Biochemist: The target is a CHY-type domain-containing protein: MKSVHGVPVYGVDLDAETRCAHYDSDRDVVALRFGCCDSYYACHACHEAVTDHEAQVWPRSRFDEAAVLCGVCGATLTPEAYFDAANRCPACDAAFNPGCRAHRDRYFETE

The starting minibinder is: SEEEREAMREYYLERLEEIKEEAEAMIERNAKKAKKGKAARRLRRELRRLRRRARRIIRRLLRRGLFPGYDEADLEGMVFPGP

Predicted starting complex, target first:
């Protein structure tokens, strides 16, 4: 566990902006909240590595809650705010990895 | 020729897809095994090696004008696996 702007984040070899052993590019600065344990992880592989349960995506019934953390500034975003942000943090303008947004079904219940 | 340029573009994009698939498979194979310490650092090193290969190909695409309108960071984010 690493505290990132006061938010607990779990994963493997985390840095201060939520990069991990699996994804450590300059733009890999988001953490995702999982429906199974209500906690932020740096990526899907981090969740698999550090837990003993199967991942459950963030459910549509909770889309009114924040489920994405910007590791650069600590802003938390709802899934829709994240998808509408065009791969940039709406609070601090940090660039996000578009590959993460492209994998929405890894992290969020779709349809 | 335009035909030769399109063939070269397709060749490089296919090489990038191969690197993407290799990186994704490596992450999946090692998710339960590389939890901390030396194994996690080795995984990070191997993924960085794949990313460097991808960057070299991306630079060739851009230098040859085969993907206009994009910079290296944007292309890397589009073609190398993300979270």
């Amino acid at each position: 566990m690493k505290s990132v702007h006061g938010v607990p984040v779990y994963g493997v070899d985390l840095d201060a902006e939520t990069r991990c052993a699996h994804y450590d590019s300059d733009r890999d600065v988001v953490a995702l909240r999982f429906g199974c344990c209500d906690s932020y992880y740096a990526c899907h592989a981090c969740h698999e590595a550090v837990t003993d349960h199967e991942a459950q995506v963030w459910p549509r019934s909770r889309f009114d809650e924040a489920a994405v953390l910007c590791g650069v500034c600590g802003a938390t975003l709802t899934p829709e705010a994240y998808f509408d942000a065009a791969n940039r943090c709406p609070a601090c303008d940090a660039a996000f990895n578009p590959g993460c947004r492209a994998h929405r079904d890894r992290y969020f219940e779709t349809e | 020729s335009e035909e030769e340029r399109e063939a070269m573009r397709e060749y490089y994009l296919e090489r990038l897809e191969e690197i993407k698939e290799e990186a994704e498979a490596m992450i999946e194979r090692n998710a339960k095994k590389a939890k901390k310490g030396k194994a996690a650092r080795r995984l990070r090193r191997e993924l960085r090696r794949l990313r460097r290969r991808a960057r070299r190909i991306i630079r060739r695409l851009l230098r040859r004008g085969l993907f206009p309108g994009y910079d290296e960071a944007d292309l890397e984010g589009m073609v190398f696996p993300g979270p």

Structural biologist: However plausible they seem, the structures and binding effects here are predictions, not measurements.

Biochemist: Does I19L/R51K favour or disfavour binding?

Structural biologist: Binder Ile19, in helix 1, has no steady target contact; Arg51, in helix 2, salt-bridges target Asp24 and rests against Ser25. The pair strongly disfavours predicted binding. Leu19 stays uninvolved, and Lys51 keeps the bridge without the packing. Arginine's broad tip may fit better, but neither substitution is tested alone.

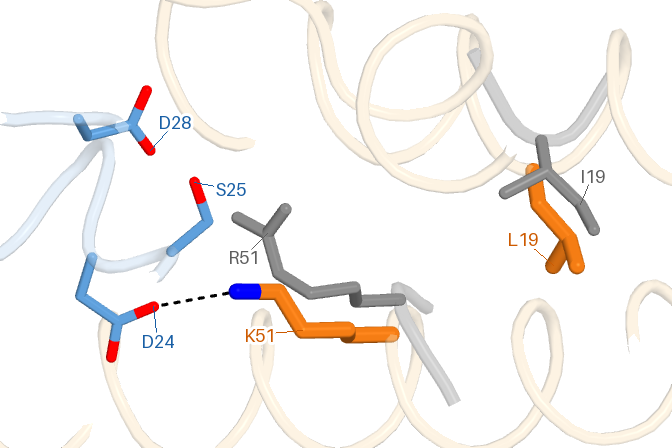
I19L/R51K with target Asp24, Ser25 and Asp28, showing old side chains in gray, new ones in orange and target residues in blue. The close-ups each come from a single predicted structure, whose polar contacts are dashed; only those that persist from model to model count as bonds in the text.

Biochemist: Is K32A/G82T an improvement on the template, our best design so far?

Structural biologist: Binder Lys32, in helix 1, hydrogen-bonds to the backbone of target Glu48 and Thr51; Gly82, in the tail, bonds through its backbone to target His103 and Arg106. The prediction is a large step backward. Ala32 only grazes target Ala49, while Thr82 trades its bonds for packing against Asn97 and Gly99. Either loss could matter.

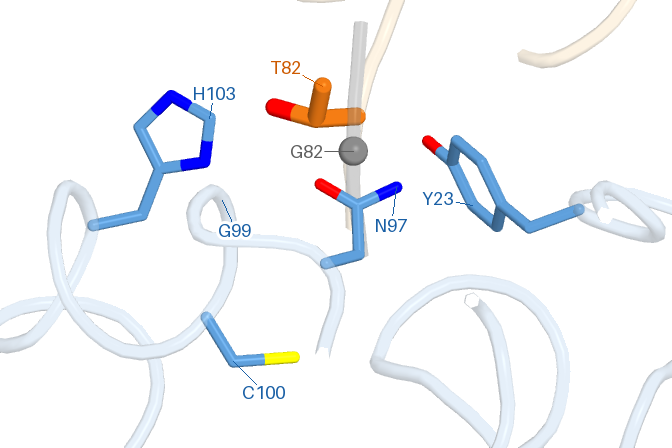
G82T with target Asn97, Gly99 and His103.

Biochemist: Is K35Y harmful or helpful to the complex?

Structural biologist: Binder loop residue Lys35 brushes target Val12 and Ala49. The substitution is predicted to be harmful. Tyr35 merely skims Val12, so the ring probably buries too little to repay the lost charge.

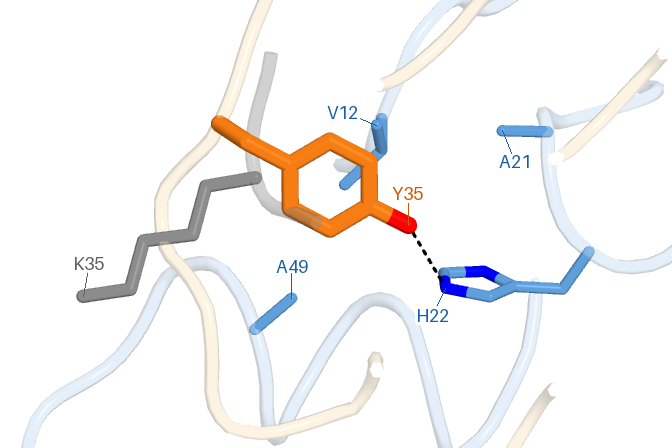
K35Y with target Val12 and Ala49.

Biochemist: What does L50E/P68E do for binding?

Structural biologist: Neither binder Leu50, in helix 2, nor Pro68, in a loop, contacts the target steadily. The pair favours predicted binding, and this candidate becomes the template. Neither glutamate engages the target, but binder Glu24 now hydrogen-bonds to target Tyr23 and salt-bridges Arg106, while some tail contacts go. The benefit looks indirect and cannot be assigned to either substitution.

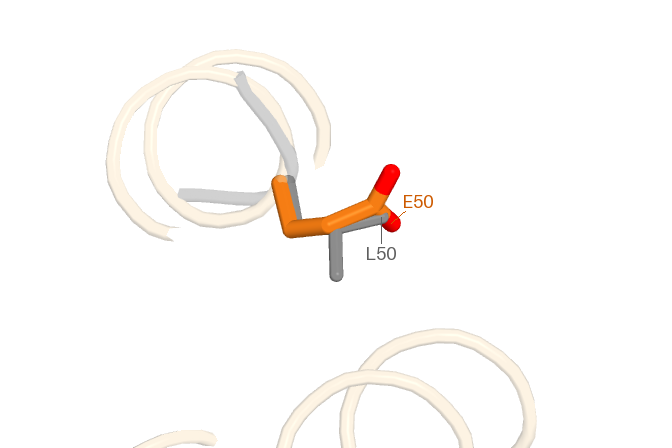
L50E, with no target residue close enough to draw.

Biochemist: Does K35W improve on that template?

Structural biologist: Binder Lys35 now lies against target Ala49. Tryptophan is a large predicted step backward. It only brushes target Val12 and Ala49, and binder Glu24 loses its new bonds. As with tyrosine, the ring seems to find no pocket.

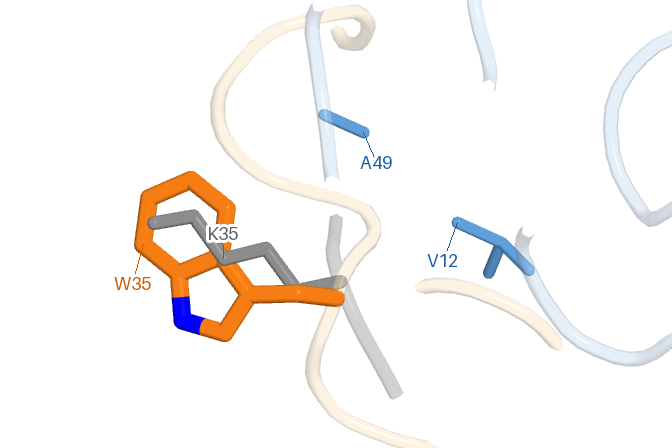
K35W with target Val12 and Ala49.

Biochemist: Does R44Y/P83V help or harm the complex?

Structural biologist: Binder Arg44, in helix 2, salt-bridges target Asp13 and Asp24 and bonds to the backbone of Asp13 and Cys20. The binder's terminal Pro83 nestles against target Tyr23, Asp28, Leu32 and Cys43. The modelled effect is very harmful. Tyr44 only packs, against target Val12 and Ala21, while Val83 reaches a hydrophobic patch including Val30 and Tyr107. Losing arginine's polar network is a plausible cause, though valine may contribute.

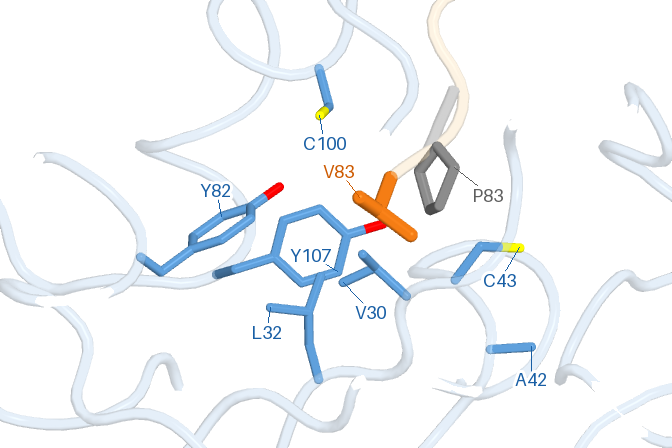
P83V with target Val30, Leu32, Cys43 and Tyr107.

Biochemist: Does I27V favour binding?

Structural biologist: Binder Ile27, in helix 1, sits against target His22 and Tyr23. Valine disfavours predicted binding. It keeps His22 but loses Tyr23, suggesting that isoleucine's extra carbon is needed to span the rings.

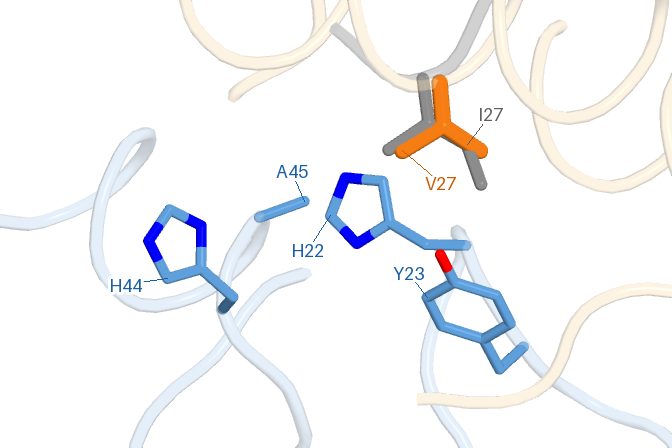
I27V with target His22 and Tyr23.

Biochemist: Is R51K/P83F better than the template?

Structural biologist: Binder Arg51 pairs with target Asp24, and Pro83 has the same seat by target Tyr23 and Asp28. This candidate is computed to be far worse. Lys51 keeps the bridge; Phe83 leaves Tyr23 and Asp28 and reaches target Val30, Tyr82 and Tyr107. Extra hydrophobic contact apparently guarantees nothing, although the two effects cannot be separated.

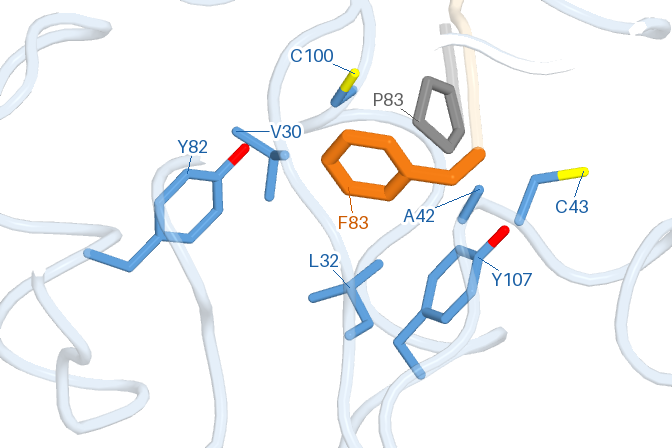
P83F with target Val30, Tyr82 and Tyr107.

Biochemist: Is K32Q helpful or harmful?

Structural biologist: Binder Lys32 leans on target Glu48 and bonds to the backbone there and at Thr51. Glutamine is predicted to be harmful. It holds Glu48 but releases Thr51, and binder Glu24's bonds disappear. A shorter, neutral side chain may suit this acidic edge less well.

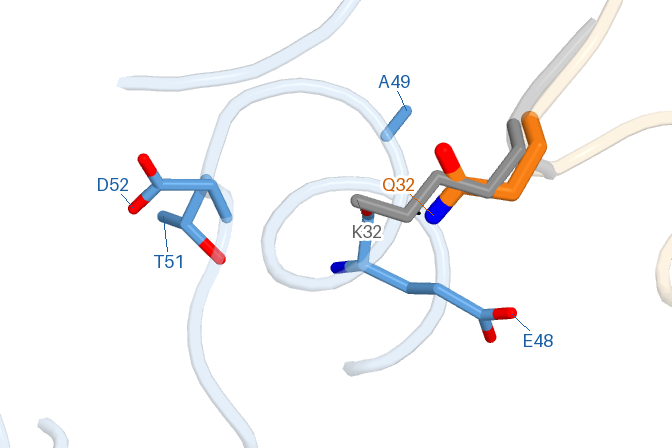
K32Q with target Glu48, Thr51 and Asp52.

Biochemist: Does P83K favour or disfavour binding?

Structural biologist: Binder Pro83 touches target Tyr23, Asp28, Leu32 and Cys43. Lysine disfavours predicted binding, despite new hydrogen bonds to the target backbone at Thr18, Asp28, Val30 and Ala42. Burying a charge or losing proline's rigidity may cost more than those bonds return.

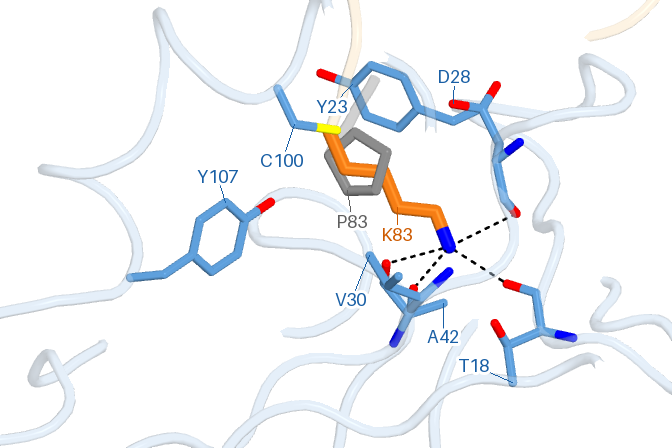
P83K with target Thr18, Asp28, Val30 and Ala42.

Biochemist: Is R48N an improvement?

Structural biologist: Binder Arg48, in helix 2, salt-bridges target Asp24. The prediction is a large step backward. Asn48 hardly reaches Asp24, and probably lacks both the length and the charge this site needs.

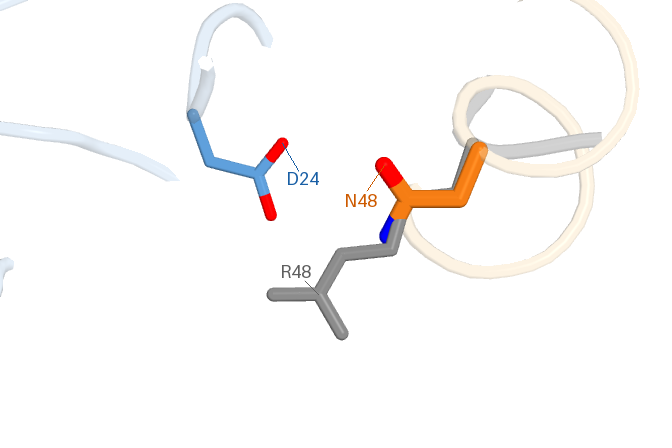
R48N with target Asp24.

Biochemist: Does R44M harm or help the complex?

Structural biologist: Binder Arg44 ties together target Asp13, Asp24 and the Cys20 backbone, and packs against Ala21 and Asp24. Methionine is modelled as very harmful. It preserves the packing but none of the polar bonds, which suggests that the charged tip is what counts.

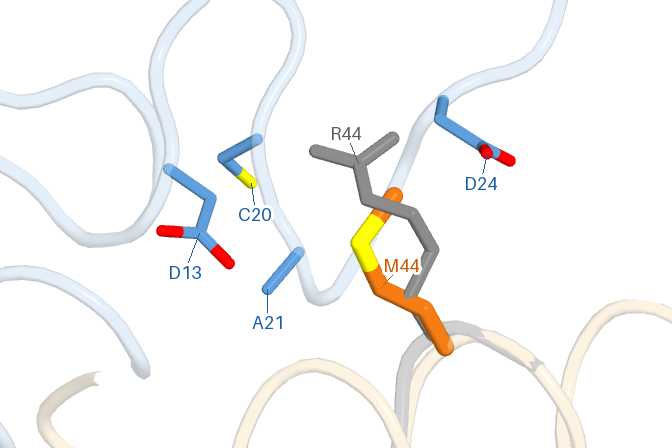
R44M with target Asp13, Cys20, Ala21 and Asp24.

Biochemist: How does R15E/D74E affect binding?

Structural biologist: Binder Arg15, in helix 1, has no lasting target contact, and Asp74, in helix 3, just grazes target Pro98. The pair favours predicted binding and joins the template. Glu15 and Glu74 engage no more than their predecessors. Binder Arg48 gains packing against target Asp24, but hydrogen bonds are lost elsewhere, so the contacts don't clearly explain the gain.

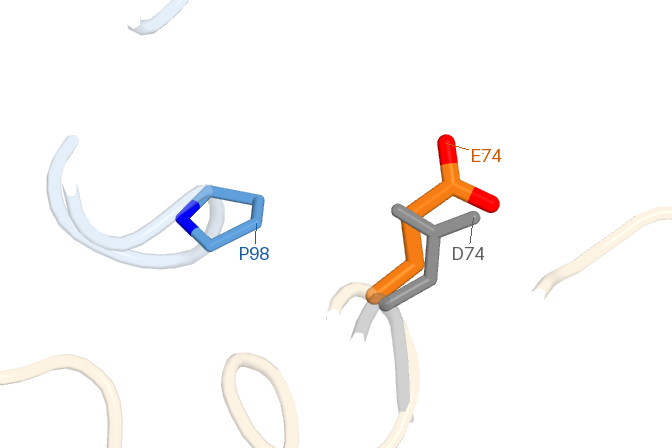
D74E with target Pro98.

Biochemist: Does K32R/R41P improve on this template?

Structural biologist: Binder Lys32 rests on target Glu48, and binder Arg41, in helix 2, brushes target Asp13. This candidate is a predicted step backward. Arg32 scarcely meets Glu48, Pro41 has no steady contact, and binder Arg44 loses its Asp13 bridge and Cys20 bond. Proline may distort the helix, but either substitution could be responsible.

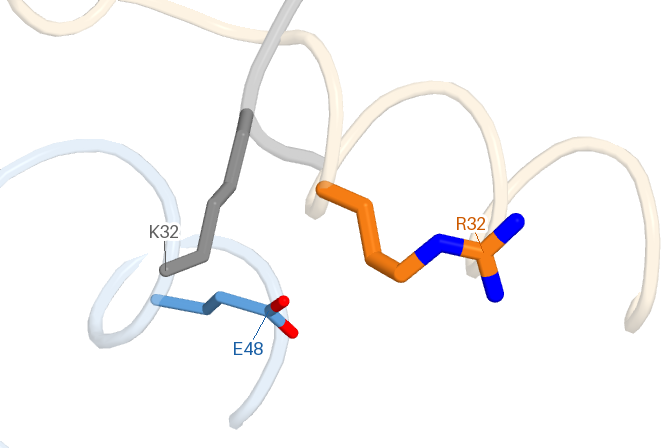
K32R with target Glu48.

Biochemist: Is P81T/P83L harmful or helpful?

Structural biologist: In the binder's tail, Pro81 lies against target Gly99, Ala102 and His103, and Pro83 occupies its usual site. The pair is predicted to be harmful. Thr81 gains a hydrogen bond to His103 but loses Ala102, Leu83 shifts toward target Val30 and Tyr107, and binder Gly82 loses its His103 bond. The prolines may hold the tail in shape.

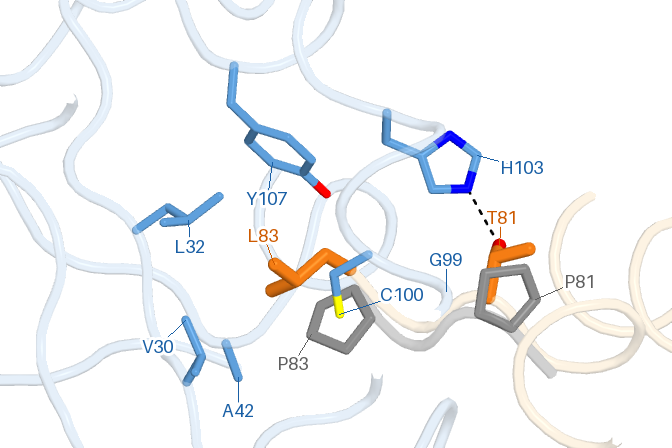
P81T/P83L with target Val30, Gly99, His103 and Tyr107.

Biochemist: Does N30G favour or disfavour binding?

Structural biologist: Binder Asn30, in helix 1, makes no steady target contact. Glycine favours predicted binding and is carried forward. It makes none either, but binder Lys32 trades packing for a salt bridge with target Glu48, and binder Arg44 gains packing against target Asp13 while losing its Cys20 bond. A small helix adjustment is possible, though the cause is unclear.

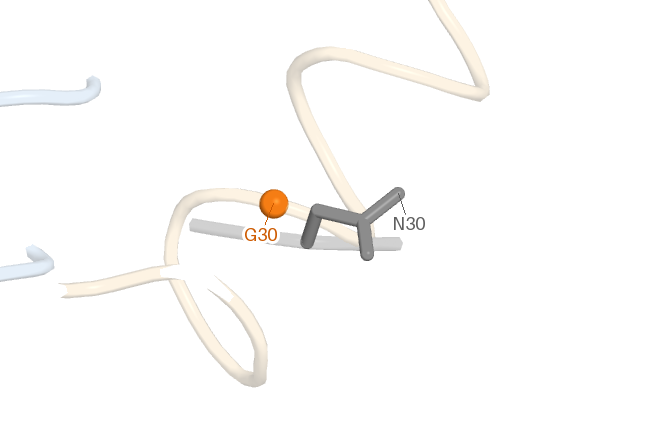
N30G, with no target residue near enough to show.

Biochemist: Which candidate is best overall?

Structural biologist: R15E/N30G/L50E/P68E/D74E, predicted to be far better than the start, with a confidently modelled interface: SEEEREAMREYYLEELEEIKEEAEAMIERGAKKAKKGKAARRLRRELRRERRRARRIIRRLLRRGLFEGYDEAELEGMVFPGP

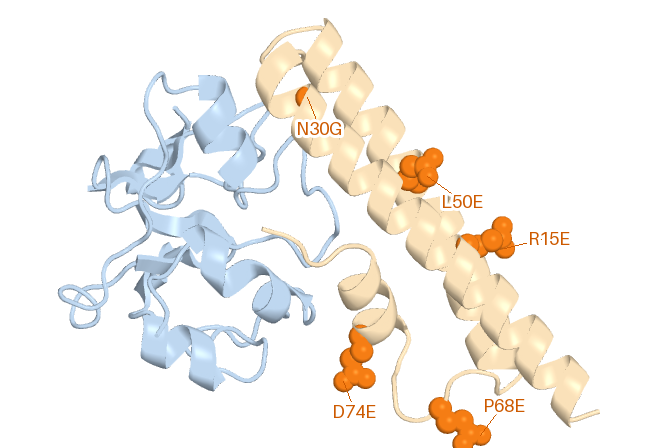
The final complex, with the target pale blue, the binder pale orange and side chains that differ from the start as orange spheres.

Biochemist: What does this target want from a binder?

Structural biologist: The predictions favour long, positive side chains along binder helix 2: Arg44, Arg48 and Arg51 converge on target Asp24, with Arg44 also holding Asp13. Single substitutions support Arg44 and Arg48; the case for Arg51 is less direct. Nearby, binder Ile27 and Leu47 supply hydrophobic packing against target His22, with Ile27 also reaching Tyr23. Lysine is favoured at binder positions 32 and 35, beside target Glu48 and Ala49. The binder's Pro81, Gly82 and Pro83 tail offers backbone bonds to target Cys100 and His103 and packing against Tyr23, Asp28 and Cys43.

The predictions argue against neutralising binder positions 44 or 48, shortening 27, putting aromatics at 35, or replacing the tail prolines to add contacts. With that core kept, the gains come from positions with little or no target contact, mostly through substitutions to glutamate.